Researcher: The target is L-rhamnose mutarotase from Mannheimia succiniciproducens: MIRKGFVMQVNPDCHAEYKKRHDEIFPELVEELKSHGAHHYSIFLDKQRNLLFGYVEIENEQRWNDVAKTAACRKWWAFMRDVMPSNPDNSPVSQELEQVFYLD

The starting antibody Fv has heavy (HC) and light (LC) chains, each numbered sequentially: VH: QVQLVQSGAEVKKPGASVKVSCKASGYTFTDHIINWVRQAPRQGLEWMGMIGRFGDVTRYAQKFKDRVTMTRDTSTSTVYMELSSLRSEDTAVYYCARDDNTKIGGDALGYWGQGTLVTVSS VL: DIVMTQTPLSLSVTPGQPASISCRSSESIEDIQGNSLLYWYLHKPGQPPQLLIYLASNRLSGVPDRFSGSGSGTDFTLKISRVEAEDVGVYYCMQSPQGRATFGGGTKVEIK

Predicted structure:
């Protein structure tokens, strides 16, 4: 398993809406994530700084990168654009983080 | 060709409300947000707020949050801005503006309506 | 609540001479990728505002190359290398981190 950490942003007045949309996540996106080898996917909110910290365990880098090409992911990104800073292709503005500790 | 066509000029008395419309064409209406910006005489541009692509997310400048309501109607491709409890200081040209997200990214206001003059006088 | 301060309030420029407009934000307006979320507009009387520069330094297609934007963090500059009659109007900087926009106070550019 490869462990990925990343940070994104959420609009200051959209904390509750961000959570609500994820509570009602599109079933087709869940299916794509699982079929592309994603596991233990968590997103944590820093309310004071409007930051989202993501953690996911993936089986393979290429399969993980291929999620972005799926219709389900593109539909989800378009849906989420109104609640978070996003790139022109609707992907979240994000930064990959370096793992500095792991305990099994 | 992207176009934003706004409703005509209005004259209102203090205490009344005004509802300005912005009819969009030349793009997929639900792919973009709409912002409202105003300019009072001899003043600068002032951002009032935005309405998300589906109308369920709105964001208002603190100055206006108690008096402004933005809505959108997908069936007519039209966005509305309603400002209540009007004062003489609300005399301004009101603009709707759309993001330019295909090549620019972010919240750049690339497409603007022609403006709607609202005059508040007794 | 980010405050955008523009200087000068007005410029009177001999045709063909350069102009420089400053915009300062009360705090950093960079996103987590380091992009400066800073935009420049020109507002001519009788017309809607028009976008000139996006993300601090990028010219919108169709904007003449005599316009250039620079800066990062909190300090930004719009330069016009040779002012022409069509450049007359009021210039505004705008920031928009996380979907809340604020305009600067404007800089009026006139021809002498």
């Amino acid at each position: 398993m490869i462990r990925k950490g990343f940070v994104m942003q959420v609009n200051p007045d959209c904390h509750a809406e961000y959570k609500k949309r994820h509570d009602e996540i599109f079933p087709e996106l869940v299916e794509e994530l699982k079929s592309h080898g994603a596991h233990h996917y968590s997103i944590f909110l820093d309310k004071q700084r409007n930051l989202l910290f993501g953690y996911v365990e993936i089986e393979n880098e290429q399969r993980w990168n291929d999620v972005a090409k799926t219709a389900a992911c593109r539909k989800w990104w378009a849906f989420m654009r109104d609640v978070m800073p996003s790139n022109p292709d609707n992907s979240p503005v994000s930064q990959e983080l370096e793992q500095v500790f792991y305990l099994d | 060709q992207v176009q934003l066509v706004q409703s005509g000029a209005e004259v209102k008395k203090p205490g009344a409300s005004v509802k300005v419309s912005c009819k969009a064409s030349g793009y997929t209406f639900t792919d973009h947000i709409i912002n409202w910006v105003r300019q009072a005489p001899r003043q600068g541009l002032e951002w009032m707020g935005m309405i998300g692509r589906f109308g369920d997310v709105t964001r208002y400048a603190q100055k206006f949050k108690d008096r402004v309501t933005m809505t959108r109607d997908t069936s007519t491709s039209t966005v509305y801005m309603e400002l209540s409890s009007l004062r003489s200081e609300d005399t301004a040209v009101y603009y709707c503006a759309r993001d330019d997200n295909t090549k620019i990214g972010g919240d750049a206001l690339g497409y603007w309506g022609q403006g709607t003059l609202v005059t508040v006088s007794s | 609540d980010i405050v955008m301060t523009q200087t000068p309030l007005s410029l009177s420029v001999t045709p063909g001479q350069p102009a420089s407009i400053s915009c300062r934000s009360s705090e950093s307006i960079e996103d987590i990728q380091g992009n400066s979320l800073l935009y420049w507009y020109l507002h001519k009387p009788g017309q809607p505002p028009q976008l000139l520069i996006y993300l601090a330094s990028n010219r919108l297609s169709g904007v003449p190359d005599r316009f250039s934007g620079s800066g990062s963090g909190t300090d930004f500059t719009l330069k016009i290398s040779r002012v022409e009659a069509e450049d007359v109007g009021v210039y505004y900087c705008m920031q928009s981190p996380q979907g809340r926009a604020t305009f600067g106070g404007g800089t009026k550019v006139e021809i002498k």

Modeller: All structures and binding outcomes here come from computation rather than measurement.

Researcher: What's the binding outcome of HC R53Q?

Modeller: No meaningful shift is predicted. In CDR-H2, arginine forms a salt bridge with target D82 and hydrogen-bonds to the backbone of target A78. Glutamine loses the bridge but keeps that hydrogen bond. A new salt bridge between HC D99 and target R81 may compensate. The start remains the running best.

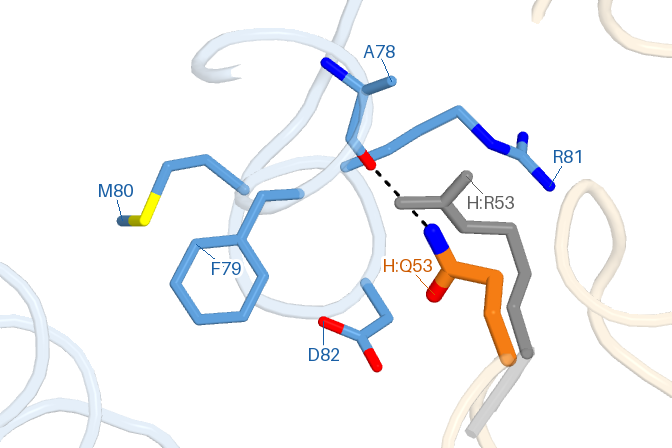
HC R53Q, with the old side chain gray, the new one orange, and target residues including A78 and D82 blue. These views use one predicted model apiece and draw its polar contacts as dashes; the text follows the consensus of the predictions, so the two can differ.

Researcher: After HC G106A, does the binder attach better?

Modeller: No, it is predicted to attach less well, so glycine stays. Either residue at this CDR-H3 position only grazes target S86, and the contacts don't explain the loss.

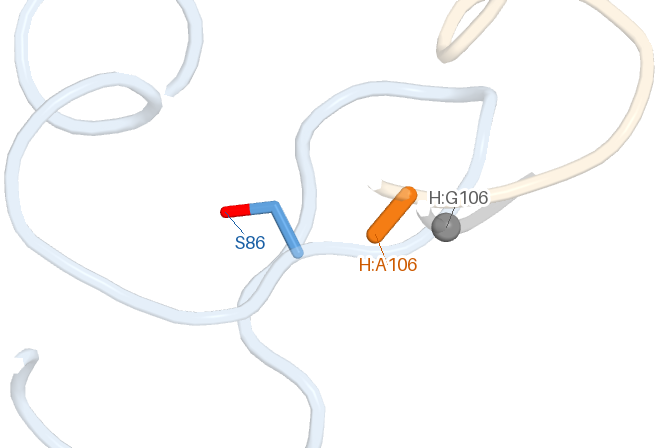
HC G106A beside target S86.

Researcher: Would HC N101H, HC T102K and LC N35R together leave it binding any differently?

Modeller: Yes, more strongly, by prediction. In CDR-H3, HC N101 hardly reaches the target. Histidine rests against target R81, S86 and P88 and hydrogen-bonds to N90 and the N87 backbone. HC K102, like the threonine before it, only brushes target P88, while LC R35 in CDR-L1 gains faint contact with target N87 and V93. Histidine looks the likeliest contributor, though this design cannot separate them. All three mutations carry forward.

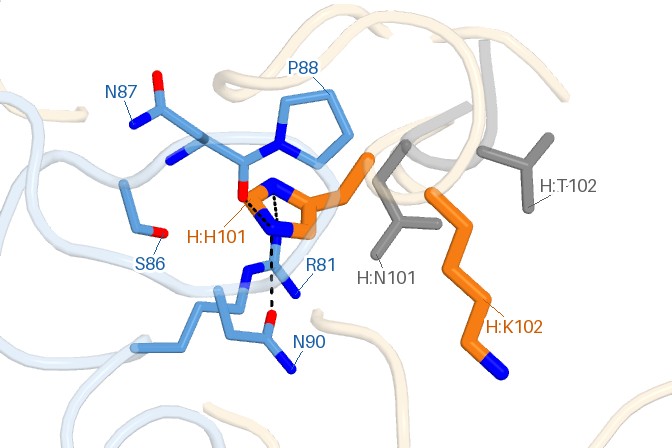
HC N101H and T102K with target R81, S86, N87, P88 and N90.

Researcher: What does LC I32H do to binding?

Modeller: A large reduction is predicted. This CDR-L1 isoleucine lies across target strand residues V7, M8, Q9, V93 and S94. With histidine, the modelled placement is too uncertain to describe contacts. Presumably a polar ring suits this partly hydrophobic surface less than a branched aliphatic chain. Isoleucine stays.

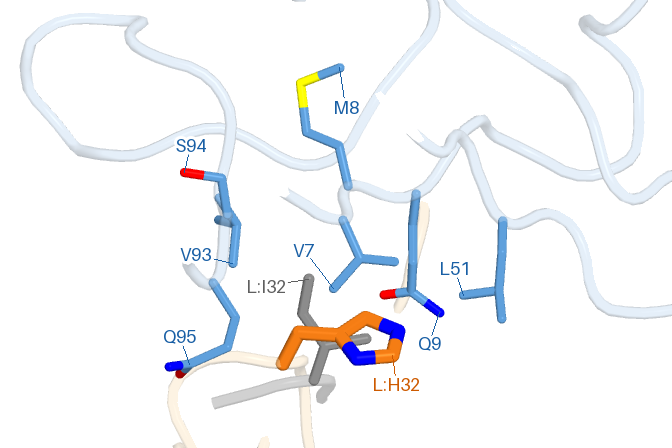
LC I32H with target V7, M8, Q9, V93 and S94.

Researcher: Does the binder attach better with HC H101N?

Modeller: No, it is expected to attach less well. Asparagine hydrogen-bonds to target R81 but gives up histidine's contacts along the target loop from S86 to N90. This reversal isolates HC H101 as useful, probably because its ring offers both packing and hydrogen bonding. Histidine is kept.

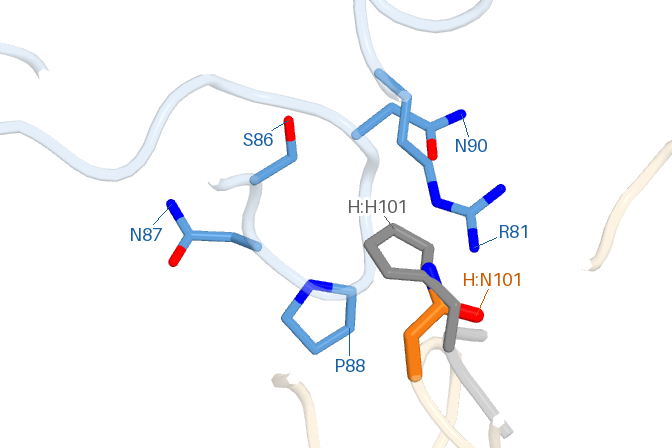
HC H101N with target R81, S86, N87, P88 and N90.

Researcher: Would HC I33K with HC R59L bind any differently from the running best?

Modeller: Yes, more weakly in the prediction. In CDR-H1, HC I33 skims target R81 and D82, whereas lysine puts a positive charge near that arginine. In CDR-H2, leucine still touches target D13 but loses HC R59's salt bridge to it and its contact with target N11. Either repulsion or the lost pairing could be responsible, and neither mutation is kept.

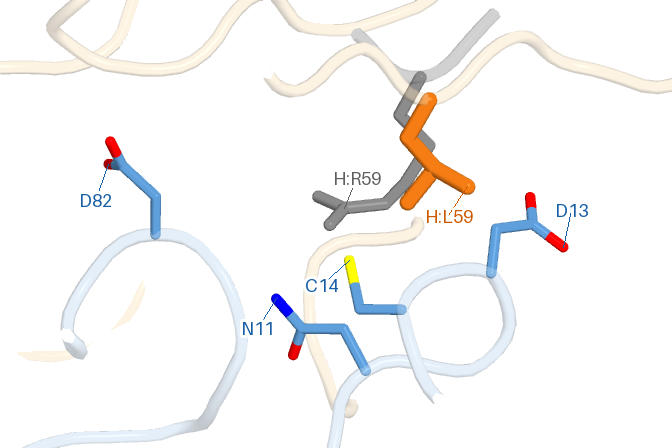
HC R59L near target N11 and D13.

Researcher: What's the outcome of HC I33R with LC Q98L?

Modeller: A predicted improvement. HC R33 forms a salt bridge with target D82, although it also sits near the positive target R81. In CDR-L3, LC Q98 rests only on target P12, while leucine fits against Q9, P12, N50 and P85. Those proline rings plausibly favor a nonpolar partner. Either mutation could contribute, and both join the running best.

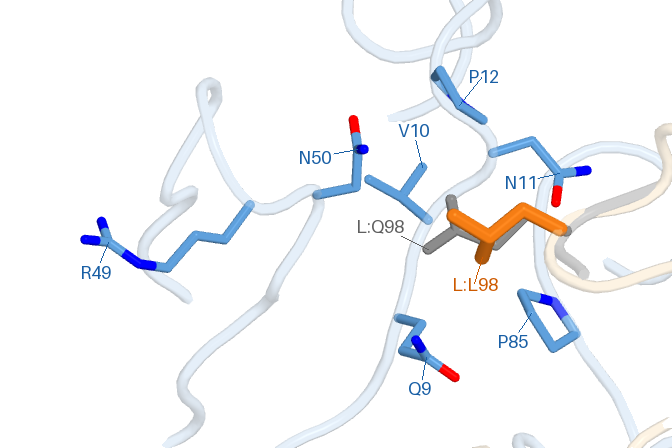
LC Q98L among target Q9, P12, N50 and P85.

Researcher: After HC D99W, does it attach better than before?

Modeller: No, it is predicted to attach far less well. This CDR-H3 aspartate pairs with target R81, while tryptophan finds no stable contact. The bridge from HC R33 to target D82 also disappears. The negative charge probably helps balance the arginines gathered here, which a bulky neutral ring cannot do. Aspartate stays.

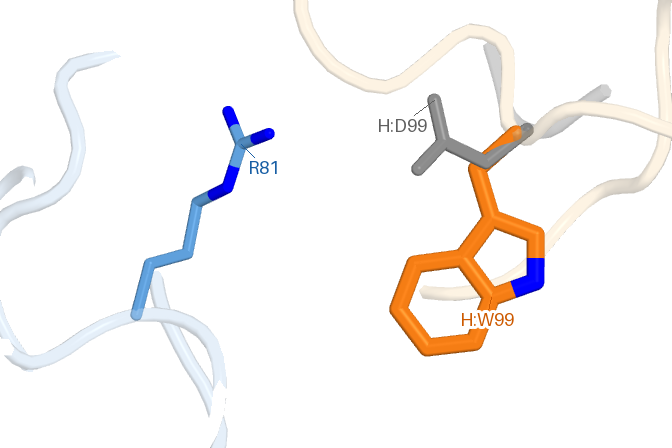
HC D99W beside target R81.

Researcher: Would LC P97F leave it binding any differently?

Modeller: Yes, more strongly, as modelled. Proline at this CDR-L3 position has no persistent target contact, and phenylalanine only brushes target Q9. So little contact doesn't explain the gain, though an effect on loop shape is possible. LC F97 carries forward.

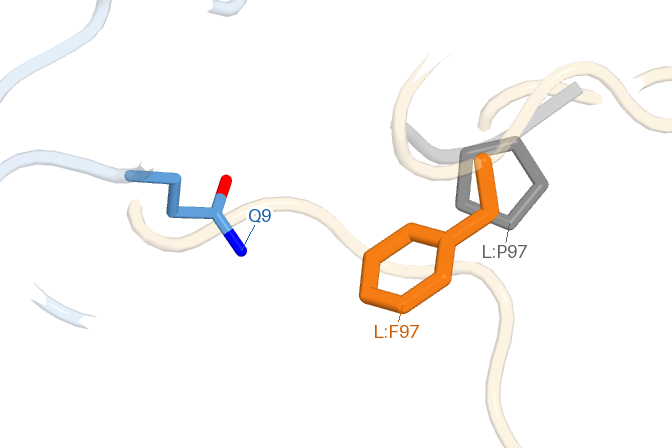
LC P97F beside target Q9.

Researcher: What comes of HC K103G together with LC L98Q?

Modeller: A reduction in predicted binding. LC Q98 keeps target P12 but loses leucine's contacts with Q9, N50 and P85. In CDR-H3, HC K103 has no lasting contact, and glycine merely grazes target P88. Lost leucine packing is the more visible explanation, but glycine could also loosen its loop. The running best is unchanged.

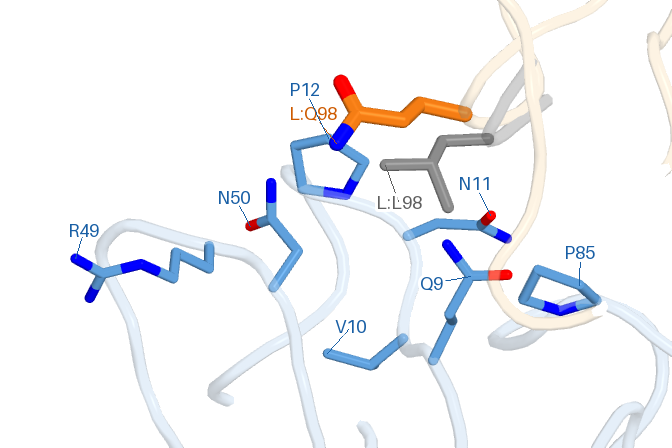
LC L98Q among target Q9, P12, N50 and P85.

Researcher: Does HC R33I make the binder attach better?

Modeller: No, it is predicted to attach about as before. Isoleucine gives up the salt bridge to target D82 but also removes a like charge beside target R81, so the effects may cancel. This points to LC Q98L as the main source of their earlier joint gain. The running best keeps HC R33.

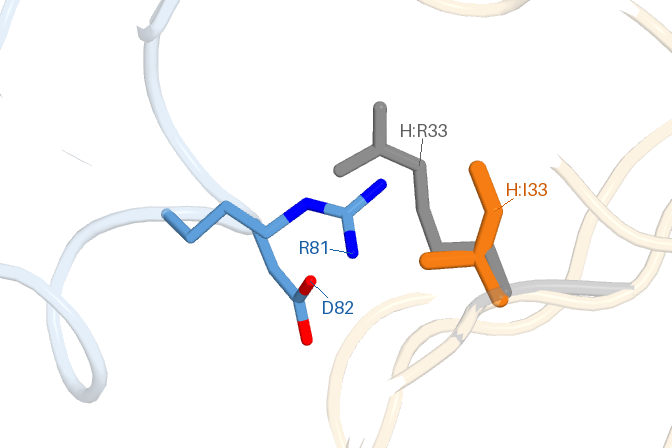
HC R33I beside target R81 and D82.

Researcher: Would HC R53Y bind any differently from the running best?

Modeller: Yes, far more weakly, by prediction. Tyrosine still lies against target R81 and D82, but the hydrogen bonds to D82 and the A78 backbone are gone, and HC R33 stops packing against target D82. Glutamine keeps the A78 bond and is tolerated in the starting design, so losing that bond, or fitting a ring into these surroundings, may be the cost. Arginine stays.

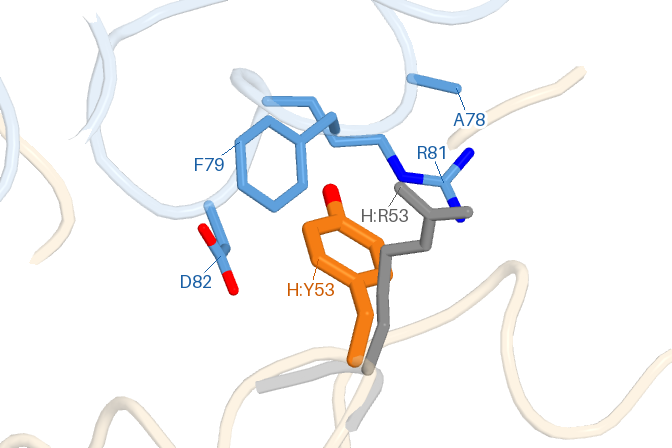
HC R53Y with target A78, F79, R81 and D82.

Researcher: What's the binding outcome of HC D31Y, HC H101T and LC Q33Y?

Modeller: A large predicted reduction. In CDR-H1, the backbone hydrogen bond from HC D31 to target R81 vanishes with tyrosine. HC T101 still touches target R81 but loses N87, P88 and N90, and the HC D99 salt bridge goes too. In CDR-L1, LC Y33 preserves glutamine's contacts with target V93 and S94 and adds a hydrogen bond to N87. The HC losses seem the likelier cause, but no mutation is isolated and none is kept.

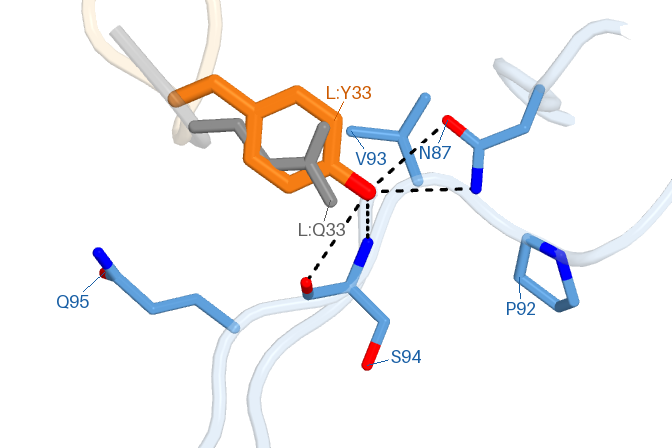
LC Q33Y with target N87, V93 and S94.

Researcher: With HC R59K, G105F and G106S, does it attach better?

Modeller: No, it is expected to attach much less well. HC K59 touches target N11 but, despite its charge, loses the bridge to target D13, which pairs with LC R100 instead. In CDR-H3, HC F105 turns a glancing contact with target P88 into packing, while HC S106 loses glycine's faint touch on target S86. Since alanine there also hurts, the loop may need glycine's small size or flexibility, although the blame cannot be divided. All three are dropped.

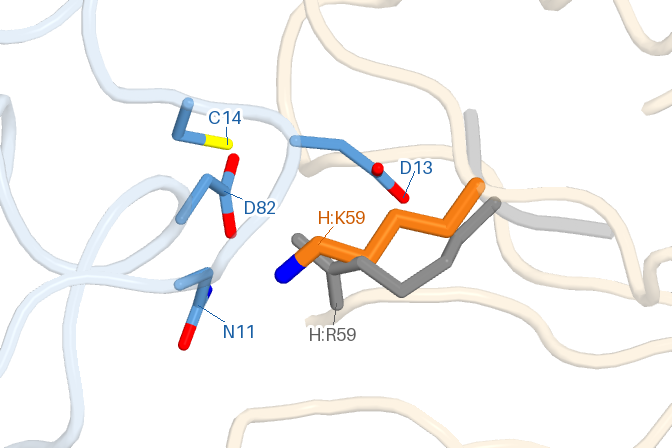
HC R59K near target N11 and D13.

Researcher: Would HC R33F with HC R53Y leave it binding any differently?

Modeller: No, essentially no differently in the prediction. HC F33 trades the salt bridge for packing against target R81 and D82, and HC Y53 has no settled contact. Nearby, HC F54 now meets target A78 and F79, and the HC G55 backbone hydrogen-bonds to target R21 as HC D56 loses its bridge there. This rearrangement may explain why tyrosine is tolerated here yet costly alone. The running best stands.

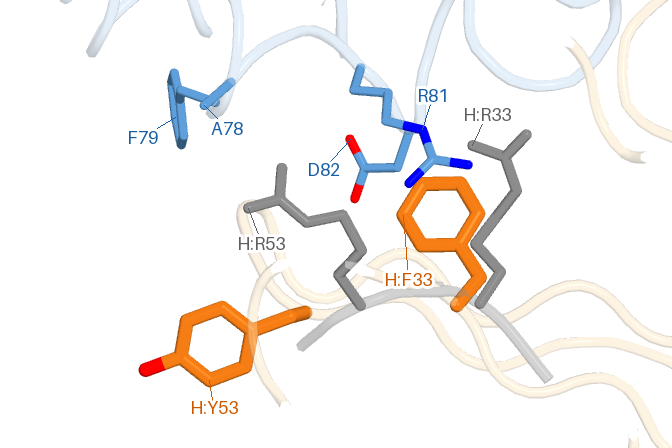
HC R53Y and R33F with target A78, F79, R81 and D82.

Researcher: Which design is best overall?

Modeller: The one carrying HC I33R, N101H and T102K with LC N35R, P97F and Q98L. It is predicted to bind far better than the start, with a confidently modelled interface: VH: QVQLVQSGAEVKKPGASVKVSCKASGYTFTDHRINWVRQAPRQGLEWMGMIGRFGDVTRYAQKFKDRVTMTRDTSTSTVYMELSSLRSEDTAVYYCARDDHKKIGGDALGYWGQGTLVTVSS VL: DIVMTQTPLSLSVTPGQPASISCRSSESIEDIQGRSLLYWYLHKPGQPPQLLIYLASNRLSGVPDRFSGSGSGTDFTLKISRVEAEDVGVYYCMQSFLGRATFGGGTKVEIK

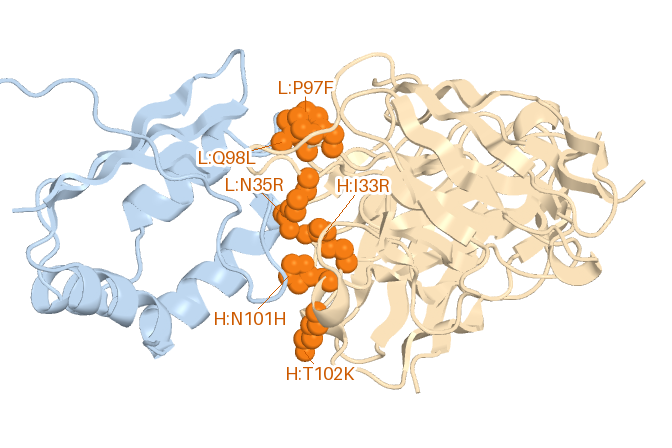
The whole final complex, with the target pale blue, the binder pale orange and side chains that differ from the start as orange spheres.

Researcher: What does this target want from a binder?

Modeller: The predictions favor aliphatic side chains on the light chain: LC I32 on the target strands around V7 and V93, and probably LC L98 against target P12 and P85. They also prefer phenylalanine to proline at LC 97, for unclear reasons.

On the heavy chain they favor polar partners: HC H101 to pack and hydrogen-bond along target N87, P88 and N90, acidic HC D99 opposite target R81, and probably HC R59 opposite target D13, though it is only ever changed alongside other positions. HC 53 suits arginine or glutamine, both of which reach the target A78 backbone, while HC 33 accepts arginine or isoleucine.

They disfavor histidine at LC 32, tryptophan at HC 99, asparagine at HC 101 and replacing HC G106. Tyrosine at HC 53 is tolerated here only alongside HC F33, so those positions are best chosen together.